The starting design is a nanobody set against the helices of its target, a STAS domain-containing protein from Shewanella.

Target sequence: MLEFVTQGDRCKLVGELSQQAVVQHWPKVDGLIGNQVNNLDLSGLIYSDTAGIALLIHLCGLATQAGRTLTLHSAPAQLQKLIGLYDLQDFFVEEAQ

Starting nanobody sequence: EVQLVESGGGLVQTGGSLRLSCTASGSISNFLFMGWYRQVPGTQYELVAGILADGVELYEDSVKGRFTISRDNAKNTLYLQMNSLKPEDTGMYYCAGFRVGRRSWSWGQGTQVTVSS

Predicted structure:
Amino acid sequence: MLEFVTQGDRCKLVGELSQQAVVQHWPKVDGLIGNQVNNLDLSGLIYSDTAGIALLIHLCGLATQAGRTLTLHSAPAQLQKLIGLYDLQDFFVEEAQ
Amino acid sequence: EVQLVESGGGLVQTGGSLRLSCTASGSISNFLFMGWYRQVPGTQYELVAGILADGVELYEDSVKGRFTISRDNAKNTLYLQMNSLKPEDTGMYYCAGFRVGRRSWSWGQGTQVTVSS
């Protein structure tokens, strides 16, 4: 199960960002970019796979086409392994706590 | 750098069909994601259909059952078969994809689709 908790220009993703969740929520999640969300908080994710990574990268691309920057914050350890595997570090920000 | 070139757009009547093609200048086998995006001027780009590296297909709700995305890795080409077209399908259609090894997006220049009533 994947939940989106939006407050202002920030949206926190909570749960599993899996292929199943991507299929369920895409393309409805594109509305985040239309609603001026510029920051995704990934700290609540407990799991992601390649489909989940593709969704995040897609949202970044969509924001860029709209003249904005979507910043991805606080990826948890499991997601950081996938980010490293695909050399995607430039798209993610490690948030200091 | 892989360049993407779209073709197959045009003017068609409601209920008609079009097939869009997107030919890449290089291999598409290592794209993490490829998709067709559309834009009506003055609006946000929206993903119409996408295909993941493992073959999973994604569709906007309004096009499900009418549009089919596919790819041919041997020809380095992504397709969008568009059936039962409606005036609300009108827009500029862009092919785009993200290559893992290059960590960059490639976007085409777009092909216009216009559906008349």
């Amino acid at each position: 199960m994947l939940e989106f908790v939006t407050q202002g220009d920030r949206c926190k993703l909570v749960g599993e960002l899996s292929q199943q969740a991507v299929v369920q929520h895409w393309p409805k999640v594109d509305g985040l970019i239309g609603n001026q969300v510029n920051n995704l908080d990934l700290s609540g994710l407990i799991y992601s796979d390649t489909a989940g990574i593709a969704l995040l990268i897609h949202l970044c691309g969509l924001a860029t086409q709209a003249g904005r920057t979507l910043t991805l914050h606080s990826a948890p350890a499991q997601l950081q392994k996938l980010i490293g595997l695909y050399d995607l570090q430039d798209f993610f920000v490690e948030e200091a706590q | 750098e892989v360049q993407l070139v779209e073709s197959g757009g045009g003017l068609v009547q409601t209920g008609g069909s079009l097939r869009l093609s997107c030919t890449a200048s290089g291999s598409i086998s290592n794209f993490l994601f490829m998709g067709w995006y559309r834009q009506v001027p003055g609006t946000q780009y929206e993903l119409v259909a996408g295909i993941l590296a493992d073959g999973v297909e994604l569709y906007e709700d309004s096009v499900k059952g009418r549009f089919t995305i596919s790819r041919d890795n041997a020809k380095n080409t992504l397709y969008l078969q568009m059936n039962s077209l409606k005036p609300e399908d009108t827009g500029m259609y862009y092919c785009a994809g993200f290559r893992v090894g290059r960590r960059s997006w490639s976007w085409g220049q777009g092909t216009q689709v216009t559906v008349s009533s």

Residues are numbered sequentially along each chain, without an antibody numbering scheme. Every structure and binding effect described here is a computational prediction, not a measurement.

The nanobody uses all three CDR loops and part of its framework. In CDR1, Leu32 rests on target Ala54 and Phe33 on target Trp26. In CDR2, Leu52, Val56 and Leu58 cover a stretch that includes target Gln19, Val23 and Ala51. CDR3 reaches target Ile57 and the region from Tyr86 to Phe91, while framework Tyr37 hydrogen-bonds to target His58. Each mutant is compared with the parent sequence, meaning the best design so far.

In mutant L32G/Y59M, predicted target binding is diminished. Glycine removes the side chain with which binder Leu32 covers target Ala54, and methionine replaces a CDR2 tyrosine that only grazes target Trp26 and Pro27. Lost nonpolar packing is a plausible cause, but the mutant cannot be placed reliably and the two changes are not separated.

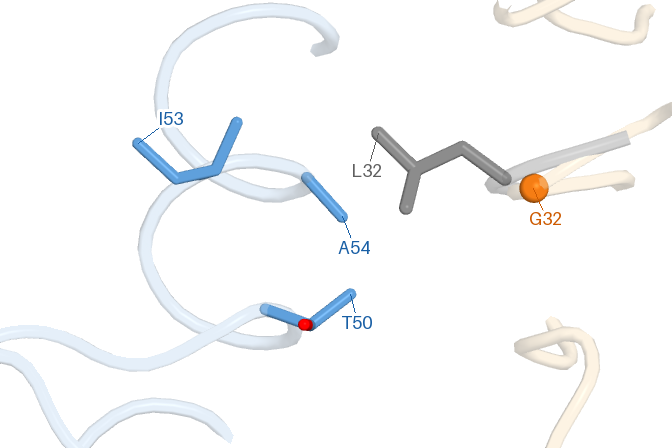
L32G is laid onto the parent's pose near target Thr50, Ile53 and Ala54, with the old side chain in gray, the new residue in orange and the target in blue. Throughout, dashed lines are the polar contacts of just the one model drawn; the discussion ignores those that don't recur across predictions.

The L32T/V56L mutation severely compromises predicted affinity. Threonine offers target Ala54 a shorter, more polar partner, while leucine adds bulk in CDR2 beside target Gln19. Either could spoil the fit, and the model settles on no dependable arrangement that would show which.

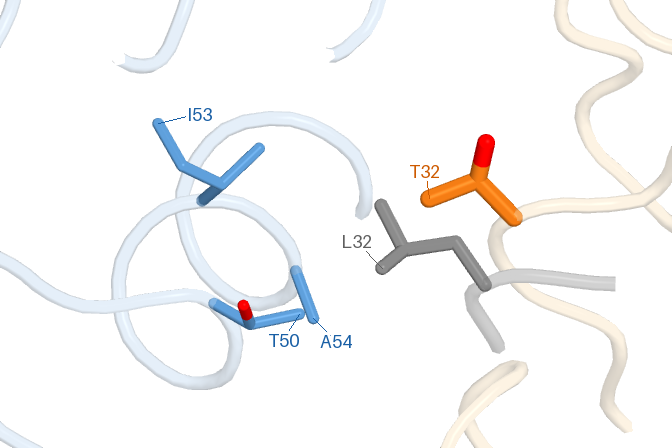
L32T is shown with target Thr50, Ile53 and Ala54.

For L32E/F98G, the computed effect on binding is strongly unfavorable. Glutamate brings a charge to the nonpolar contact with target Ala54, and glycine deletes the CDR3 ring that lies against target Ile57, Leu88 and Phe91. The new geometry is uncertain, but both changes give up hydrophobic contact.

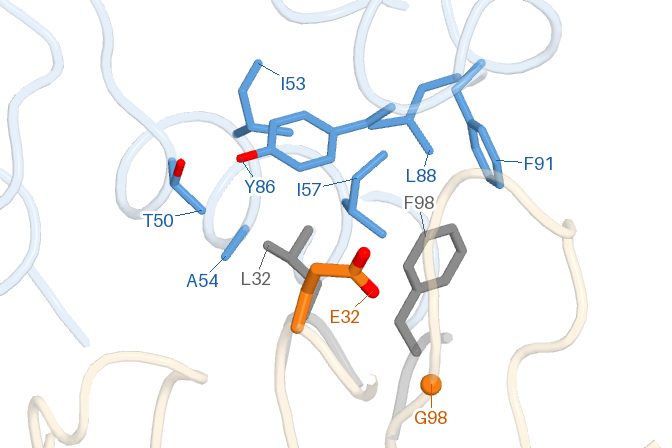
L32E and F98G are laid onto the parent's pose among target Ala54, Ile57, Leu88 and Phe91.

For the D54Y/R103S variant, the predicted strength of binding shrinks. Binder Asp54 only brushes target Gln19, whereas binder Arg103 lies against target Asp87 and hydrogen-bonds to its backbone. Serine probably lacks the reach to do the same, although the bulky new tyrosine may also matter and no reliable pose emerges.

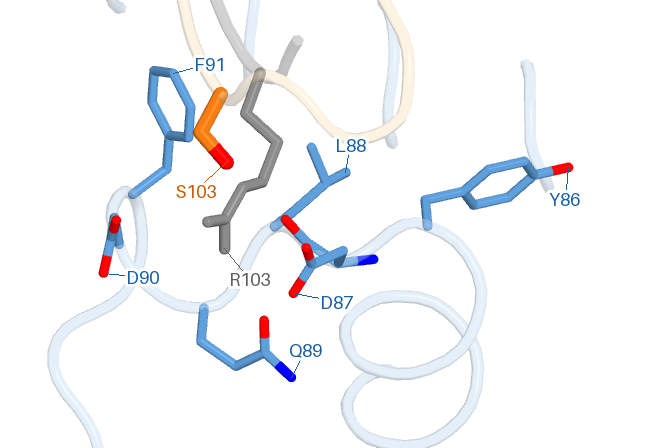
R103S is shown near target Asp87, Asp90 and Phe91.

The L58A variant is predicted to bind less tightly than the parent sequence. Binder Leu58 fits against target Val22, Val23 and Trp26, a hydrophobic patch that a lone methyl group can hardly cover. Although the mutant's placement is unresolved, this single change suggests that the leucine's packing matters.

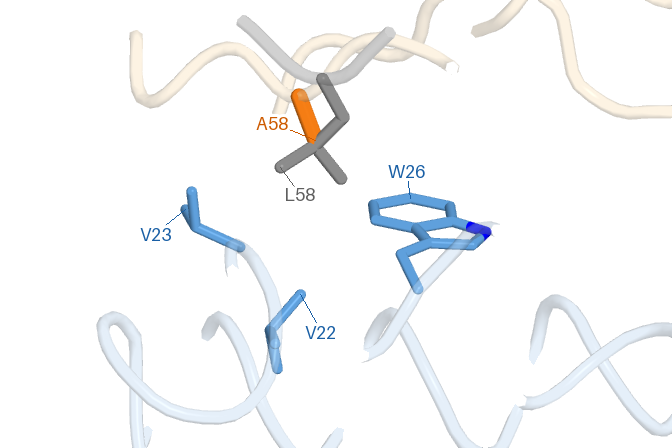
L58A is shown with target Val22, Val23 and Trp26.

In mutant L52F, modelled target binding is reduced. Binder Leu52 sits against the small target residue Ala51. Phenylalanine is also hydrophobic, but its broad, rigid ring may not fit so close to the helix. Crowding remains an inference, since the new contacts cannot be established.

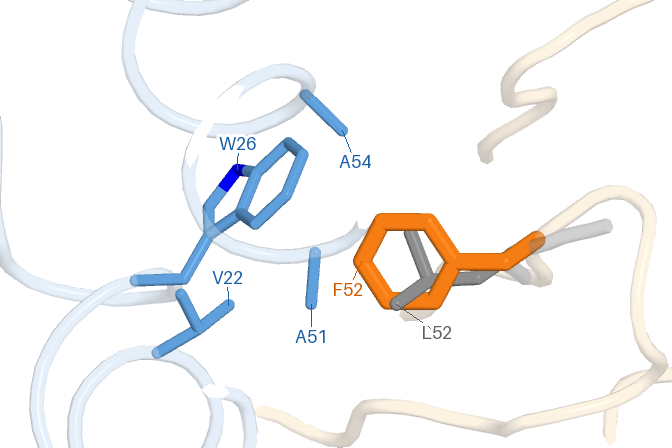
L52F is shown with target Val22, Trp26, Ala51 and Ala54.

The L58D/F98Y mutation sharply lowers predicted affinity. Aspartate puts a charge where leucine meets target Val22, Val23 and Trp26, and tyrosine adds a hydroxyl to the ring beside target Ile57, Leu88 and Phe91. Burying polar groups without partners is costly, which may explain the result, though no trustworthy structure confirms it.

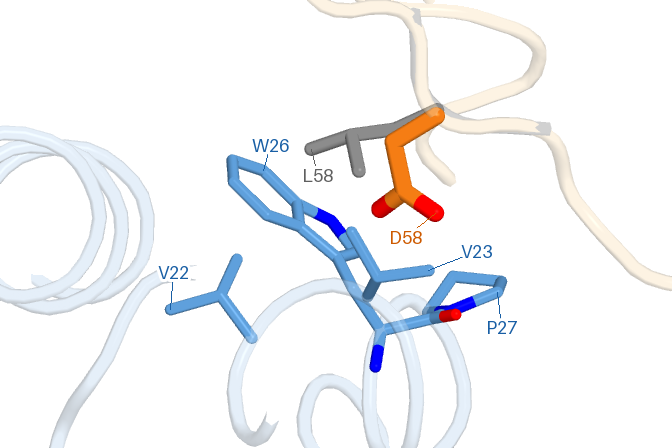
L58D is laid onto the parent's pose beside target Val22, Val23, Trp26 and Pro27.

For S104R, the computed effect on binding is essentially null. Neither the serine nor the arginine at this CDR3 position makes a lasting contact with the target, so the added length and charge appear to go unused. The parent sequence is retained.

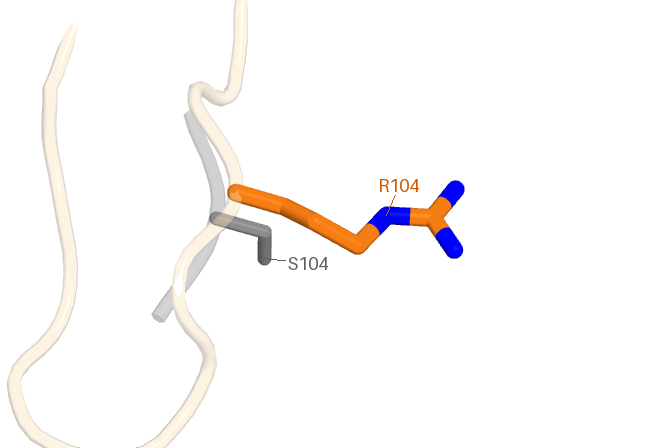
S104R is shown with no target residue close enough to be drawn.

For the L58Y variant, the expected strength of binding falls. Tyrosine presents a larger, flatter side chain to target Val22, Val23 and Trp26, and its position is left in doubt. Since alanine also fares worse here, the patch seems to favor leucine's intermediate size and aliphatic shape.

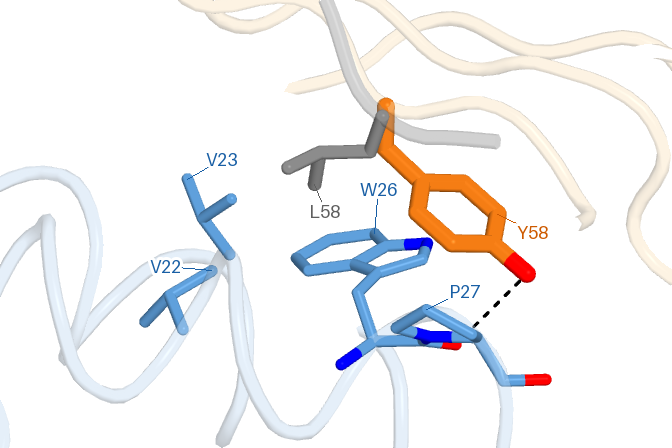
L58Y is shown with target Val22, Val23, Trp26 and Pro27.

The F33W/L58T variant is predicted to bind far less tightly than the parent sequence. Tryptophan enlarges the CDR1 ring that meets target Trp26, while threonine shortens the CDR2 side chain touching that same residue and adds a hydroxyl. The loss agrees with the other changes to binder Leu58, but without a credible pose or a separate test, the tryptophan's share is unknown.

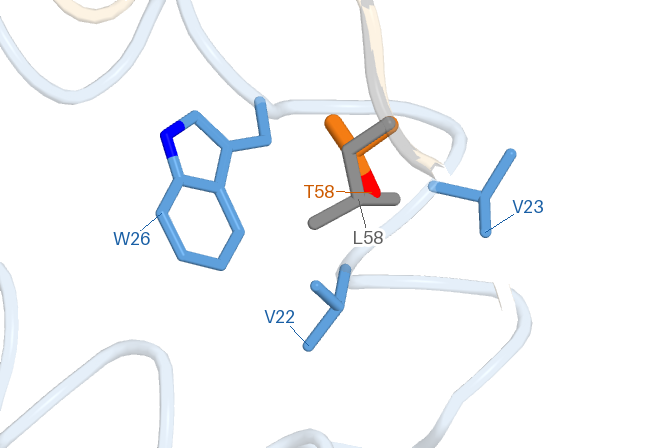
L58T is laid onto the parent's pose beside target Val22, Val23 and Trp26.

In mutant V56T/V100I, predicted target binding is enhanced. Binder Val56 simply rests against target Gln19, whereas threonine, similar in shape but bearing a hydroxyl, hydrogen-bonds to it. Binder Ile100 keeps the valine's contact with target Tyr86 and brings one more carbon. Elsewhere, framework Glu60 loses touch with target Pro27. The new hydrogen bond is an attractive explanation, but either change could contribute. Both are carried forward in the new parent sequence.

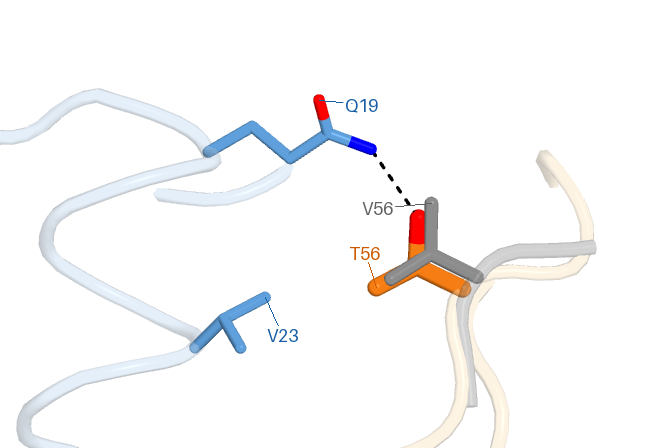
V56T is shown with target Gln19 and Val23.

The Y59F/F98R mutation greatly weakens predicted affinity. Binder residue 59, at the fringe near target Pro27, loses only a hydroxyl, while residue 98 brings a positive charge to target Ile57, Leu88 and Phe91. The arginine looks the likelier cause on chemical grounds, though it is not tested alone and the complex is poorly defined.

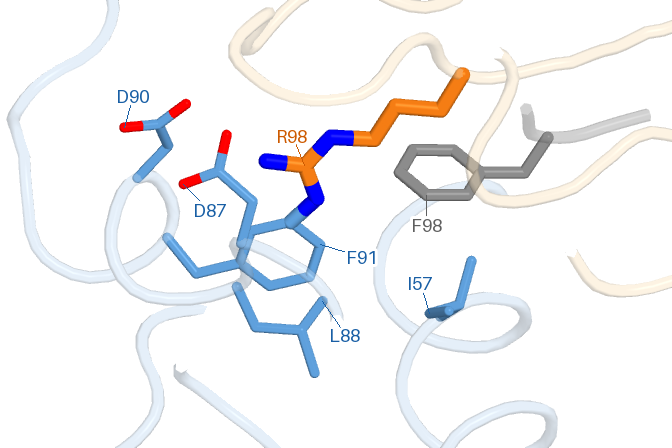
F98R is shown among target Ile57, Leu88, Asp90 and Phe91.

For F33L, the computed effect on binding is about neutral. The phenylalanine's contact with target Trp26 gives way to a leucine contact with target His58. Meanwhile, binder Leu52 gains target Ala54, binder Glu60 regains target Pro27, and binder Arg103 recovers a hydrogen bond to the backbone of target Asp87. These adjustments may offset the missing ring, and the parent sequence keeps Phe33.

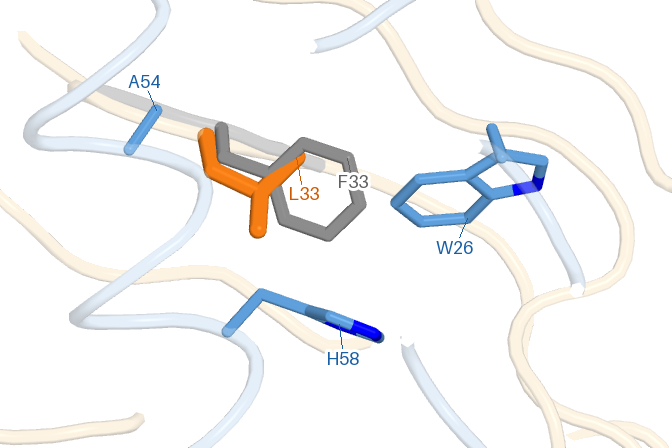
F33L is shown with target Trp26, Ala54 and His58.

For the W105M variant, the predicted strength of binding grows substantially. In the parent sequence, CDR3 Trp105 lies across target Ile57, His58 and Gly61. Methionine keeps Ile57 and Gly61 but leaves His58, as does framework Leu47, while binder Phe33 now reaches target Ile57. A slimmer, flexible side chain may let the surfaces settle together better, even though it touches less of the target itself. Met105 joins the parent sequence.

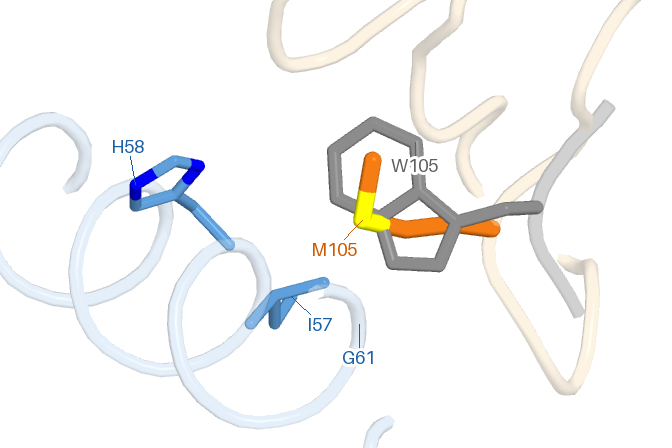
W105M is shown with target Ile57, His58 and Gly61.

The F98A/S104R variant is predicted to bind less tightly than the parent sequence. Alanine still touches target Ile57 but cannot reach Leu88 or Phe91. Binder Leu32 also loses target Ile53 and Ala54, and binder Leu52 loses target Trp26. Arginine at binder position 104, like serine, only skims target Phe91. Because S104R alone is neutral in the earlier parent sequence, the missing ring is the probable cause.

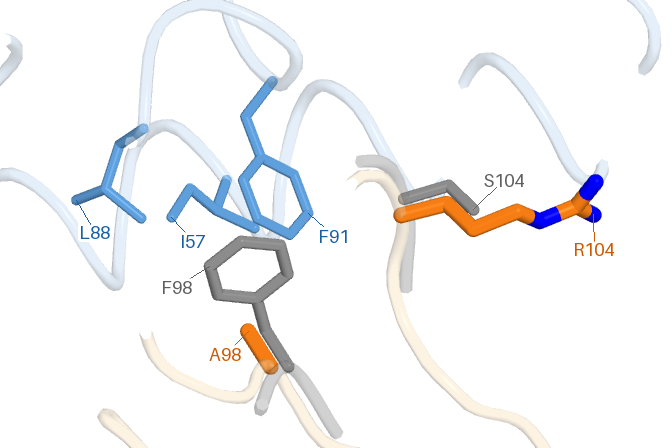
F98A and S104R are shown with target Ile57, Leu88 and Phe91.

In mutant R103E, modelled target binding is greatly diminished. Binder Arg103 forms a salt bridge with target Asp90 in the parent sequence, and glutamate replaces that attraction with two neighboring negative charges. Binder Gly101 gains a backbone hydrogen bond to target Tyr86, but binder Leu32 loses target Ala54 and binder Phe33 loses target Ile57 and His58. Repulsion in CDR3 thus appears to loosen CDR1 as well.

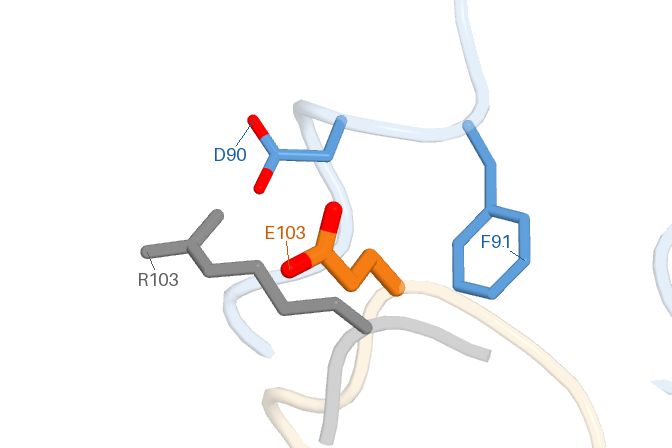
R103E is shown with target Asp90 and Phe91.

The best design overall carries V56T, V100I and W105M. It is predicted to bind far better than the starting nanobody, and its modelled interface is moderately confident.

Final nanobody sequence: EVQLVESGGGLVQTGGSLRLSCTASGSISNFLFMGWYRQVPGTQYELVAGILADGTELYEDSVKGRFTISRDNAKNTLYLQMNSLKPEDTGMYYCAGFRIGRRSMSWGQGTQVTVSS

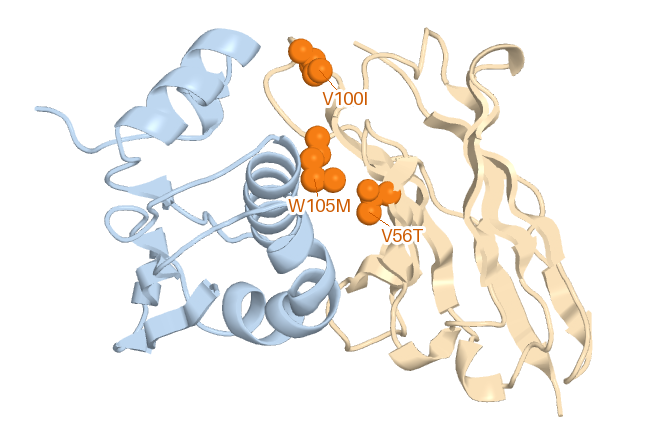
The final complex shows the target in pale blue and the binder in pale orange, with side chains that differ from the start as orange spheres.

The predictions favor a closely fitted hydrophobic surface against this target. That means phenylalanine at binder position 98 for target Ile57, Leu88 and Phe91, leucine at 58 for target Val23 and Trp26, and leucine at 52 for target Trp26 and Ala51. Leucine at binder position 32 also appears to suit target Ile53 and Ala54, although it is only ever changed alongside another residue. Methionine is favored over tryptophan at binder position 105, against target Ile57 and Gly61, while position 33 accepts phenylalanine or leucine.

Polar groups are favored where they have partners: a positive side chain at binder position 103 for target Asp90, and threonine at 56 for target Gln19, the latter supported jointly with isoleucine at 100 against target Tyr86. Framework Tyr37 retains its hydrogen bond to target His58, but its importance is untested. The predictions argue against trimming side chains or adding charge at the hydrophobic patches, putting aromatic rings in place of binder Leu52 or Leu58, and bringing a negative charge near target Asp90.